Student: A glutamate on a helix of our target, an MmcQ/YjbR family DNA-binding protein from Microbacteriaceae, meets the starting nanobody through hydrogen bonding, packing and a salt bridge all at once.

The target sequence: MAVLDDVRALGAELERSYHAYVRGRLKFRVGQMVYVAFSLDEAVMGFAFPKEERAALVAGNPRKFQMPSESELRFNWVHADLAVLKPSEARELVVDAWRMVVPAKLARAYDLAHPTGPH

The starting nanobody: QVQLQESGGGTVQPGGSLKLSCSAAPEFSLSSYLVGWFRQAPGQEREFVAGIGRSGTLFYYADSVKGRFTISRDNAMNAVYLQMNSVKAEDTAVYYCAASRGPLGAPRPDAEYYWGQGTQVTVSS

Predicted structure:
Amino acid sequence: MAVLDDVRALGAELERSYHAYVRGRLKFRVGQMVYVAFSLDEAVMGFAFPKEERAALVAGNPRKFQMPSESELRFNWVHADLAVLKPSEARELVVDAWRMVVPAKLARAYDLAHPTGPH
Amino acid sequence: QVQLQESGGGTVQPGGSLKLSCSAAPEFSLSSYLVGWFRQAPGQEREFVAGIGRSGTLFYYADSVKGRFTISRDNAMNAVYLQMNSVKAEDTAVYYCAASRGPLGAPRPDAEYYWGQGTQVTVSS
């Protein structure tokens, strides 16, 4: 299963979300805010995630996640290895990242329309 | 109004084990939520313990409990569990279950975010 293709579609589907390419690297944006970014080889997905919780995510799933680079540590950001993520996991993380960059009313409207969340 | 119910608290000896449960009424499906456990000891701030993603395969552990506690979910039972092993005196606290559509550590003010009433865990000889 191509996890990248699934999340690429989701990144175009979510309200106010659009694709951007910066130096060949795919990014998902809402306005000027990047909430998902891929490495050039598309092996790594960076995504918005609270910096207060990311160490716990990495500790719970050390094969799936890594702390961001030292220059990224001040941002709400974490890295995932796309080769080991399941499609359902990747979709969950992308929607959560999107919730962080849209108005709360929009995130709530999405949640009401999707009571079980993305599969 | 949604209510999360914790159970399984009690007194346990150092080095012992205890299993906490968090459940909700059937009309409130926990499978749609990231669910986790927080704890608060007297005079301390509430701290994150463990969490589990909607898929059941993304796990979140505080450093202080990694390797000792295991979080799991059973969507058929509409429940999330915290298996506490090798417990220490510093694990004594009220344990709270929480559920959220987004990350648990810093909920947005108007995000859908729910807490249980808490269950006491006491580690004593």

Which residue is it?

Tutor: Target E92, numbering sequentially along each chain rather than by an antibody scheme. It pairs with binder R54 in the CDR2 loop. Every structure and binding outcome here is predicted by computation, and none is measured.

Student: The first candidate is L58I. Binder L58, in CDR2, packs against target F65, E89 and L93. In what direction, if any, would it move binding?

Tutor: Sharply downward, by prediction, so the parent sequence stays. No reliable binding pose emerges. Isoleucine is just as hydrophobic but branches nearer the backbone, so this patch probably depends on leucine's shape.

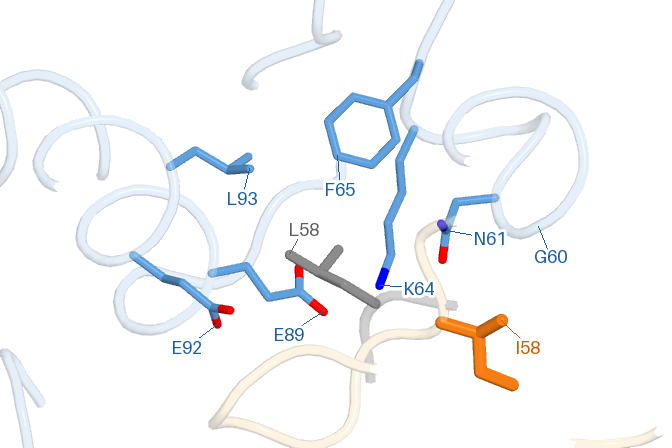
L58I laid onto the parent's pose near target F65, E89 and L93, with the old side chain gray, the new one orange and target residues blue. Only one of the repeated predictions is pictured each time, with dashes for its possible hydrogen bonds; the description keeps to bonds found in a majority of the models.

Student: Binder S100, in CDR3, has no steady contact with the target. Any binding benefit from S100T?

Tutor: Yes, a predicted benefit, and this becomes the parent sequence. T100 makes no lasting contact either, and binder R101 loses its hydrogen bond to the backbone of target H114. The contacts don't explain the gain.

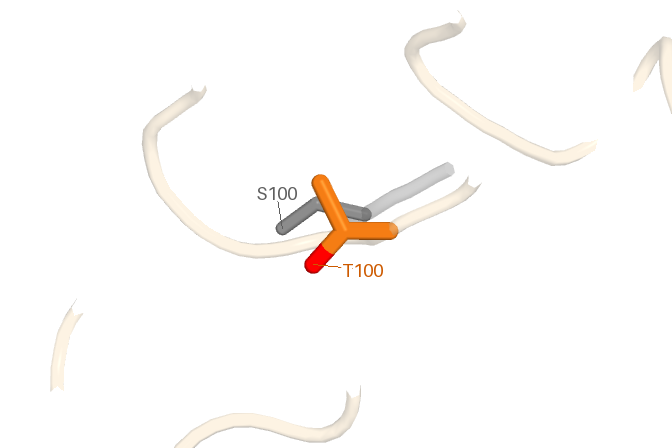
S100T, with no target residue close enough to draw.

Student: Binder P109, in CDR3, also lacks a steady partner. Describe the binding consequence of P109R.

Tutor: None. Predicted binding is about the same, and the parent sequence is kept. The arginine finds no regular partner, which may be why it matters so little.

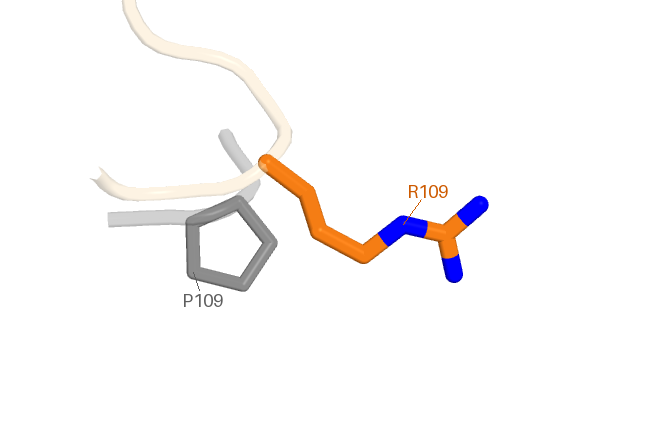
P109R, with no target residue within drawing range.

Student: Binder F59, in CDR2, rests on target G60, and its backbone hydrogen-bonds to target N61. Which way would F59N move binding?

Tutor: Far downward in the prediction, so it is dropped. N59 keeps the backbone bond but loses the packing. Binder R54 loses its packing and salt bridge with target E92, and binder T57 its bond to target K64, though binder S31, Y60 and K66 gain hydrogen bonds. Glycine leaves a flat surface, and a ring lying there may steady the whole loop.

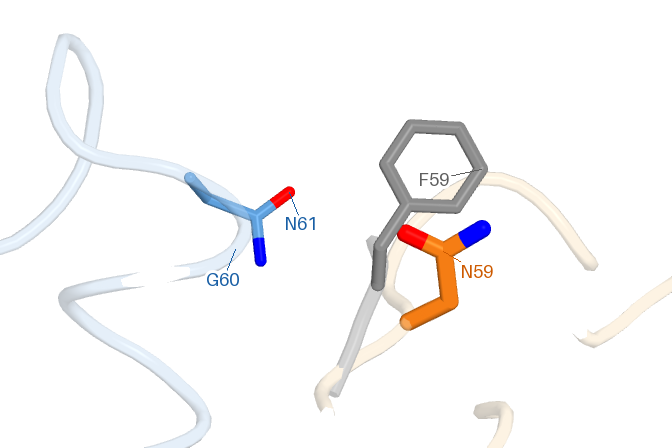
F59N beside target G60 and N61.

Student: In CDR3, binder G105 hydrogen-bonds through its backbone to target E53, binder R108 bonds to the backbone of target R99, and P109 has no steady partner. Any benefit from G105S+R108F+P109R?

Tutor: Yes, a computed benefit, and all three enter the parent sequence. S105 packs against target P50, F108 has no steady contact, and R109 grazes target M100. Binder P103 gains packing with target D96 and M100, and binder L104 with target E53. The loop seems to sit more snugly. P109R alone changes little, but no single mutation can be credited.

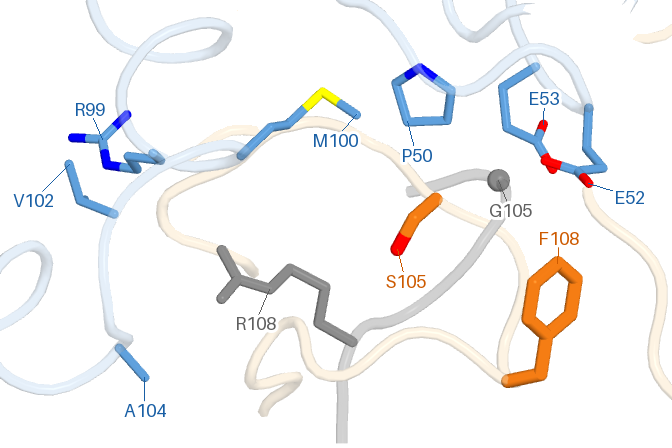
G105S and R108F near target P50, E53, R99 and M100.

Student: Next is F59V+Y60N+P103R. Binder F59 contacts target G60 and N61; binder Y60 packs against target F49, A56 and L57; binder P103 lies against target P50, D96 and M100. The consequence?

Tutor: Decline, predicted to be large, and the parent sequence stands. The candidate has no dependable pose. Replacing both aromatic rings and a rigid proline plausibly strips away packing, though their shares can't be separated.

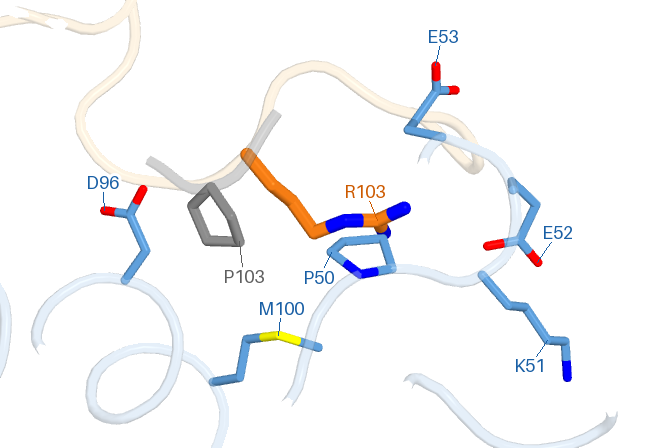
P103R laid onto the parent's pose near target P50, E53, D96 and M100.

Student: Binder S32, in CDR1, hydrogen-bonds to the backbone of target P115. In what direction would S32G move binding?

Tutor: Upward, as modelled, and G32 joins the parent sequence. It gives up that bond and only brushes target T116, so contacts don't account for the gain. Perhaps glycine lets the loop relax beside the target's tail.

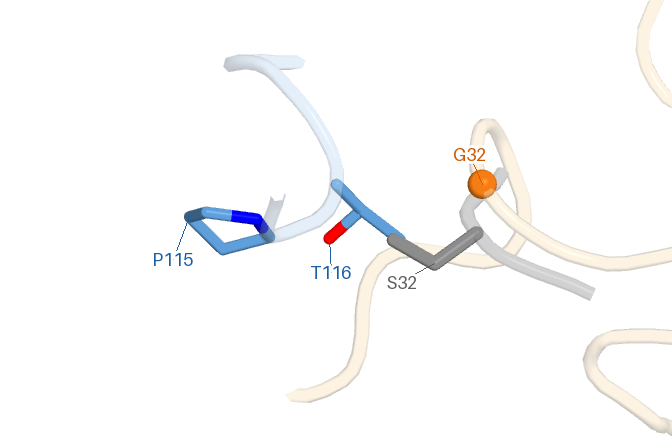
S32G beside target P115 and T116.

Student: Binder G32 now brushes target T116, binder L34 in CDR1 has no steady contact, and binder A106 in CDR3 grazes target E53. Any benefit from G32S+L34V+A106S?

Tutor: None. It's a predicted liability and isn't kept. S32 regains its bond to target P115 and packs against target T116, V34 skims target E92, and S106 skims target P50 and E53. Binder P103 adds packing with target F49. Despite these contacts, undoing the favorable glycine probably costs something.

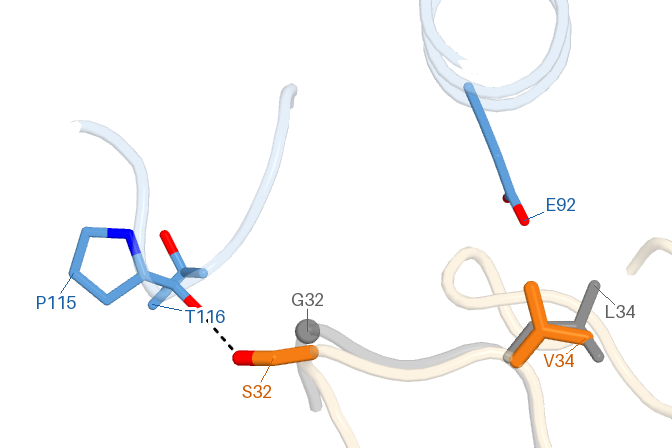
G32S and L34V with target E92, P115 and T116.

Student: Binder P107, in CDR3, makes no sustained target contact. A verdict on P107I?

Tutor: Decline, a steep one by prediction, so proline stays. I107 makes no sustained contact either, but packing is lost between binder P103 and target M100, and between binder L104 and target E53. Proline's constrained backbone likely holds those neighbors in place.

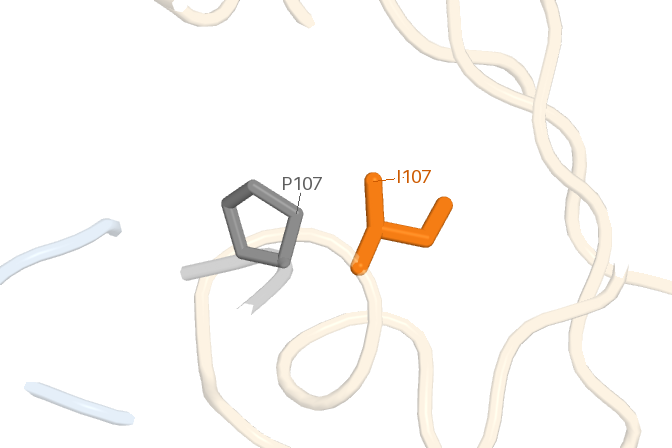
P107I, with the old binder laid onto the new pose and no target residue near enough to draw.

Student: What about A106S alone, where the alanine grazes target E53? Which direction, if any?

Tutor: No direction; predicted binding stays about level, and the parent sequence keeps alanine. Serine grazes target E53 too, so either small side chain seems to fit. That points toward the CDR1 mutations as the trouble in G32S+L34V+A106S.

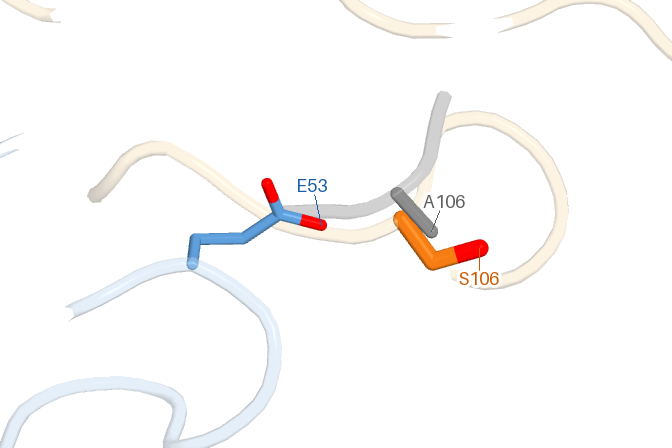
A106S beside target E53.

Student: Binder G32 lightly touches target T116. In CDR3, binder A111 has no steady partner and binder E112 just reaches target R108. Any benefit from G32S+A111D+E112F?

Tutor: None. It's a severe predicted liability, leaving the parent sequence unchanged. There is no trustworthy pose to inspect. Removing a negative charge near target R108 might add to the cost of losing glycine, but A111D could matter too.

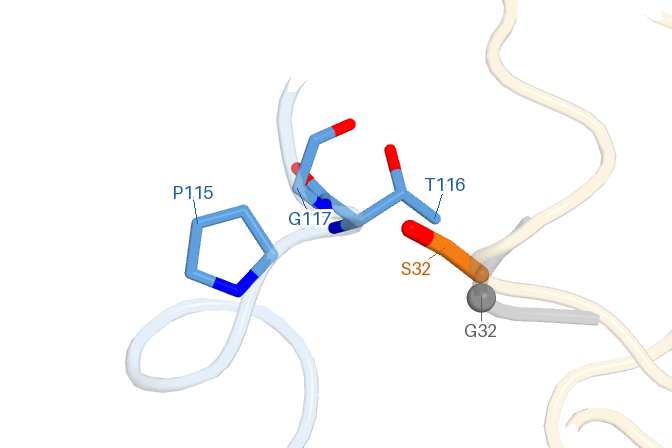
G32S laid onto the parent's pose near target P115, T116 and G117.

Student: Take G32S+L34V+E112F. Binder G32 and E112 have those same faint contacts with target T116 and R108, and binder L34 has nothing steady. In a word?

Tutor: Decline, again large as computed, and it is set aside with no reliable pose. It fares worse than G32S+L34V+A106S, and both candidates carrying E112F lack a clear pose. That casts suspicion on E112F, although it never appears alone.

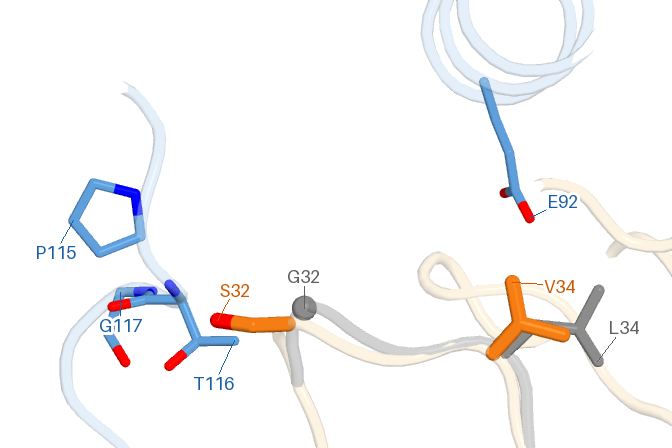
G32S and L34V laid onto the parent's pose near target E92, P115 and T116.

Student: Binder L104, in CDR3, packs against target E53. Where would L104Y move binding?

Tutor: Downward, in the prediction, so leucine remains. Tyrosine still packs against target E53, and the contacts don't explain the drop. Its bigger, flatter ring may fit less comfortably.

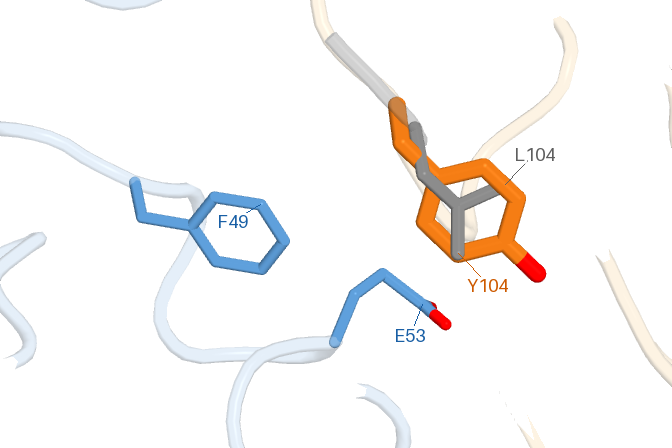
L104Y beside target F49 and E53.

Student: Binder G32 brushes target T116, binder F59 contacts target G60 and N61, and binder S105 now only skims target P50 and E53. Any benefit from G32S+F59L+S105G?

Tutor: None. It's an expected liability, and the parent sequence holds. S32 bonds to the backbone of target P115, while L59 and G105 keep their predecessors' contacts. Binder T57 loses its bond to target K64, and binder R101 sits near the like-charged target R99. Those shifts may contribute, but losing G32 could be enough by itself.

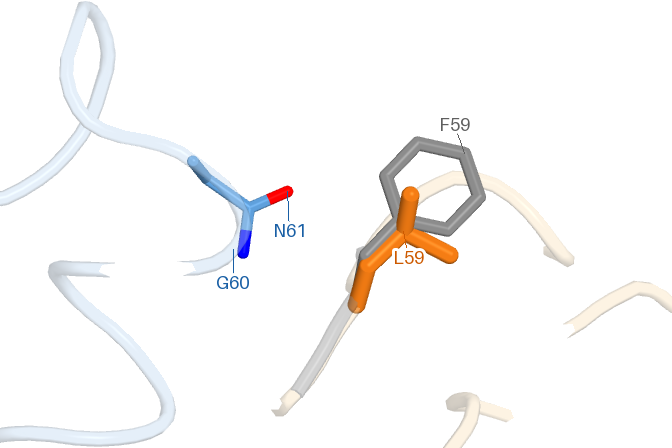
F59L beside target G60 and N61.

Student: Back to binder L104, lying against target E53. Describe L104V.

Tutor: Decline, predicted to be large, so it isn't adopted. Valine hardly reaches target E53, though binder S105 now packs there. With tyrosine also unfavorable, leucine's length and shape seem best matched to the glutamate's hydrocarbon stem.

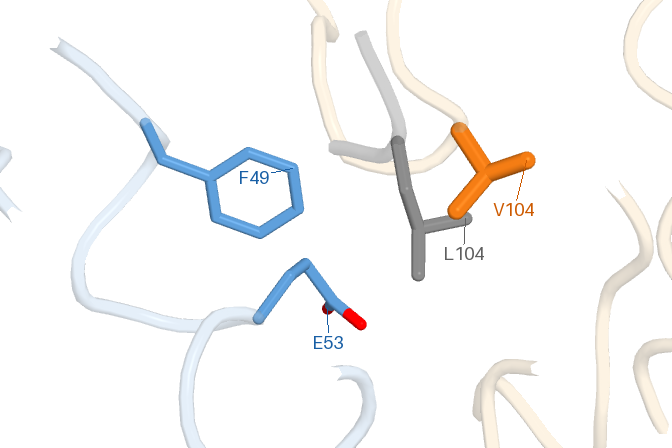
L104V beside target F49 and E53.

Student: Which design comes out best overall?

Tutor: The one carrying S32G+S100T+G105S+R108F+P109R. It is predicted to bind far better than the start, with a confidently modelled interface.

Its sequence: QVQLQESGGGTVQPGGSLKLSCSAAPEFSLSGYLVGWFRQAPGQEREFVAGIGRSGTLFYYADSVKGRFTISRDNAMNAVYLQMNSVKAEDTAVYYCAATRGPLSAPFRDAEYYWGQGTQVTVSS

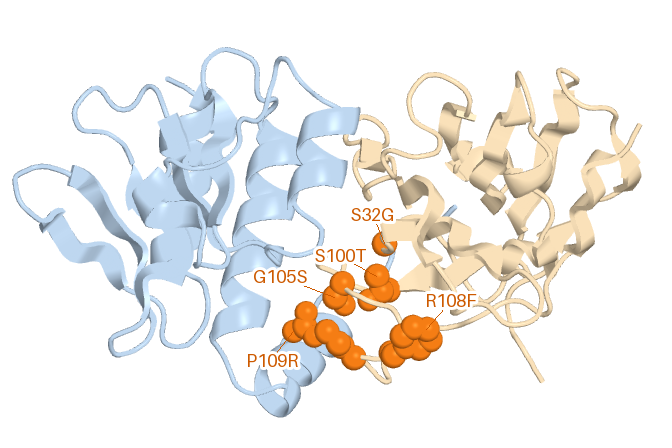
The whole final complex, with the target pale blue, the binder pale orange and side chains that differ from the start as orange spheres.

Student: So what does this target want from a binder?

Tutor: The predictions favor an intact CDR2. Positively charged binder R54 meets target E92 and D96, leucine at 58 fits against target F65, E89 and L93, and aromatic binder F59 and Y60 cover target G60, F49, A56 and L57. Hydrogen bonds from binder S55, T57 and framework Y61 support them.

In CDR3, they favor binder R101 against target R99 and D111, proline at 103 against target P50, D96 and M100, and leucine at 104 on target E53. They also favor binder G32, T100 and P107, which hardly meet the target and may shape the loops, plus S105, F108 and R109 as a group.

They disfavor early-branching side chains such as isoleucine at binder position 58 or valine at 104, tyrosine at 104, a small polar asparagine at 59, isoleucine at 107, a return to serine at 32, and probably trading E112 for phenylalanine. An extra hydrogen bond is no guarantee of better predicted binding here.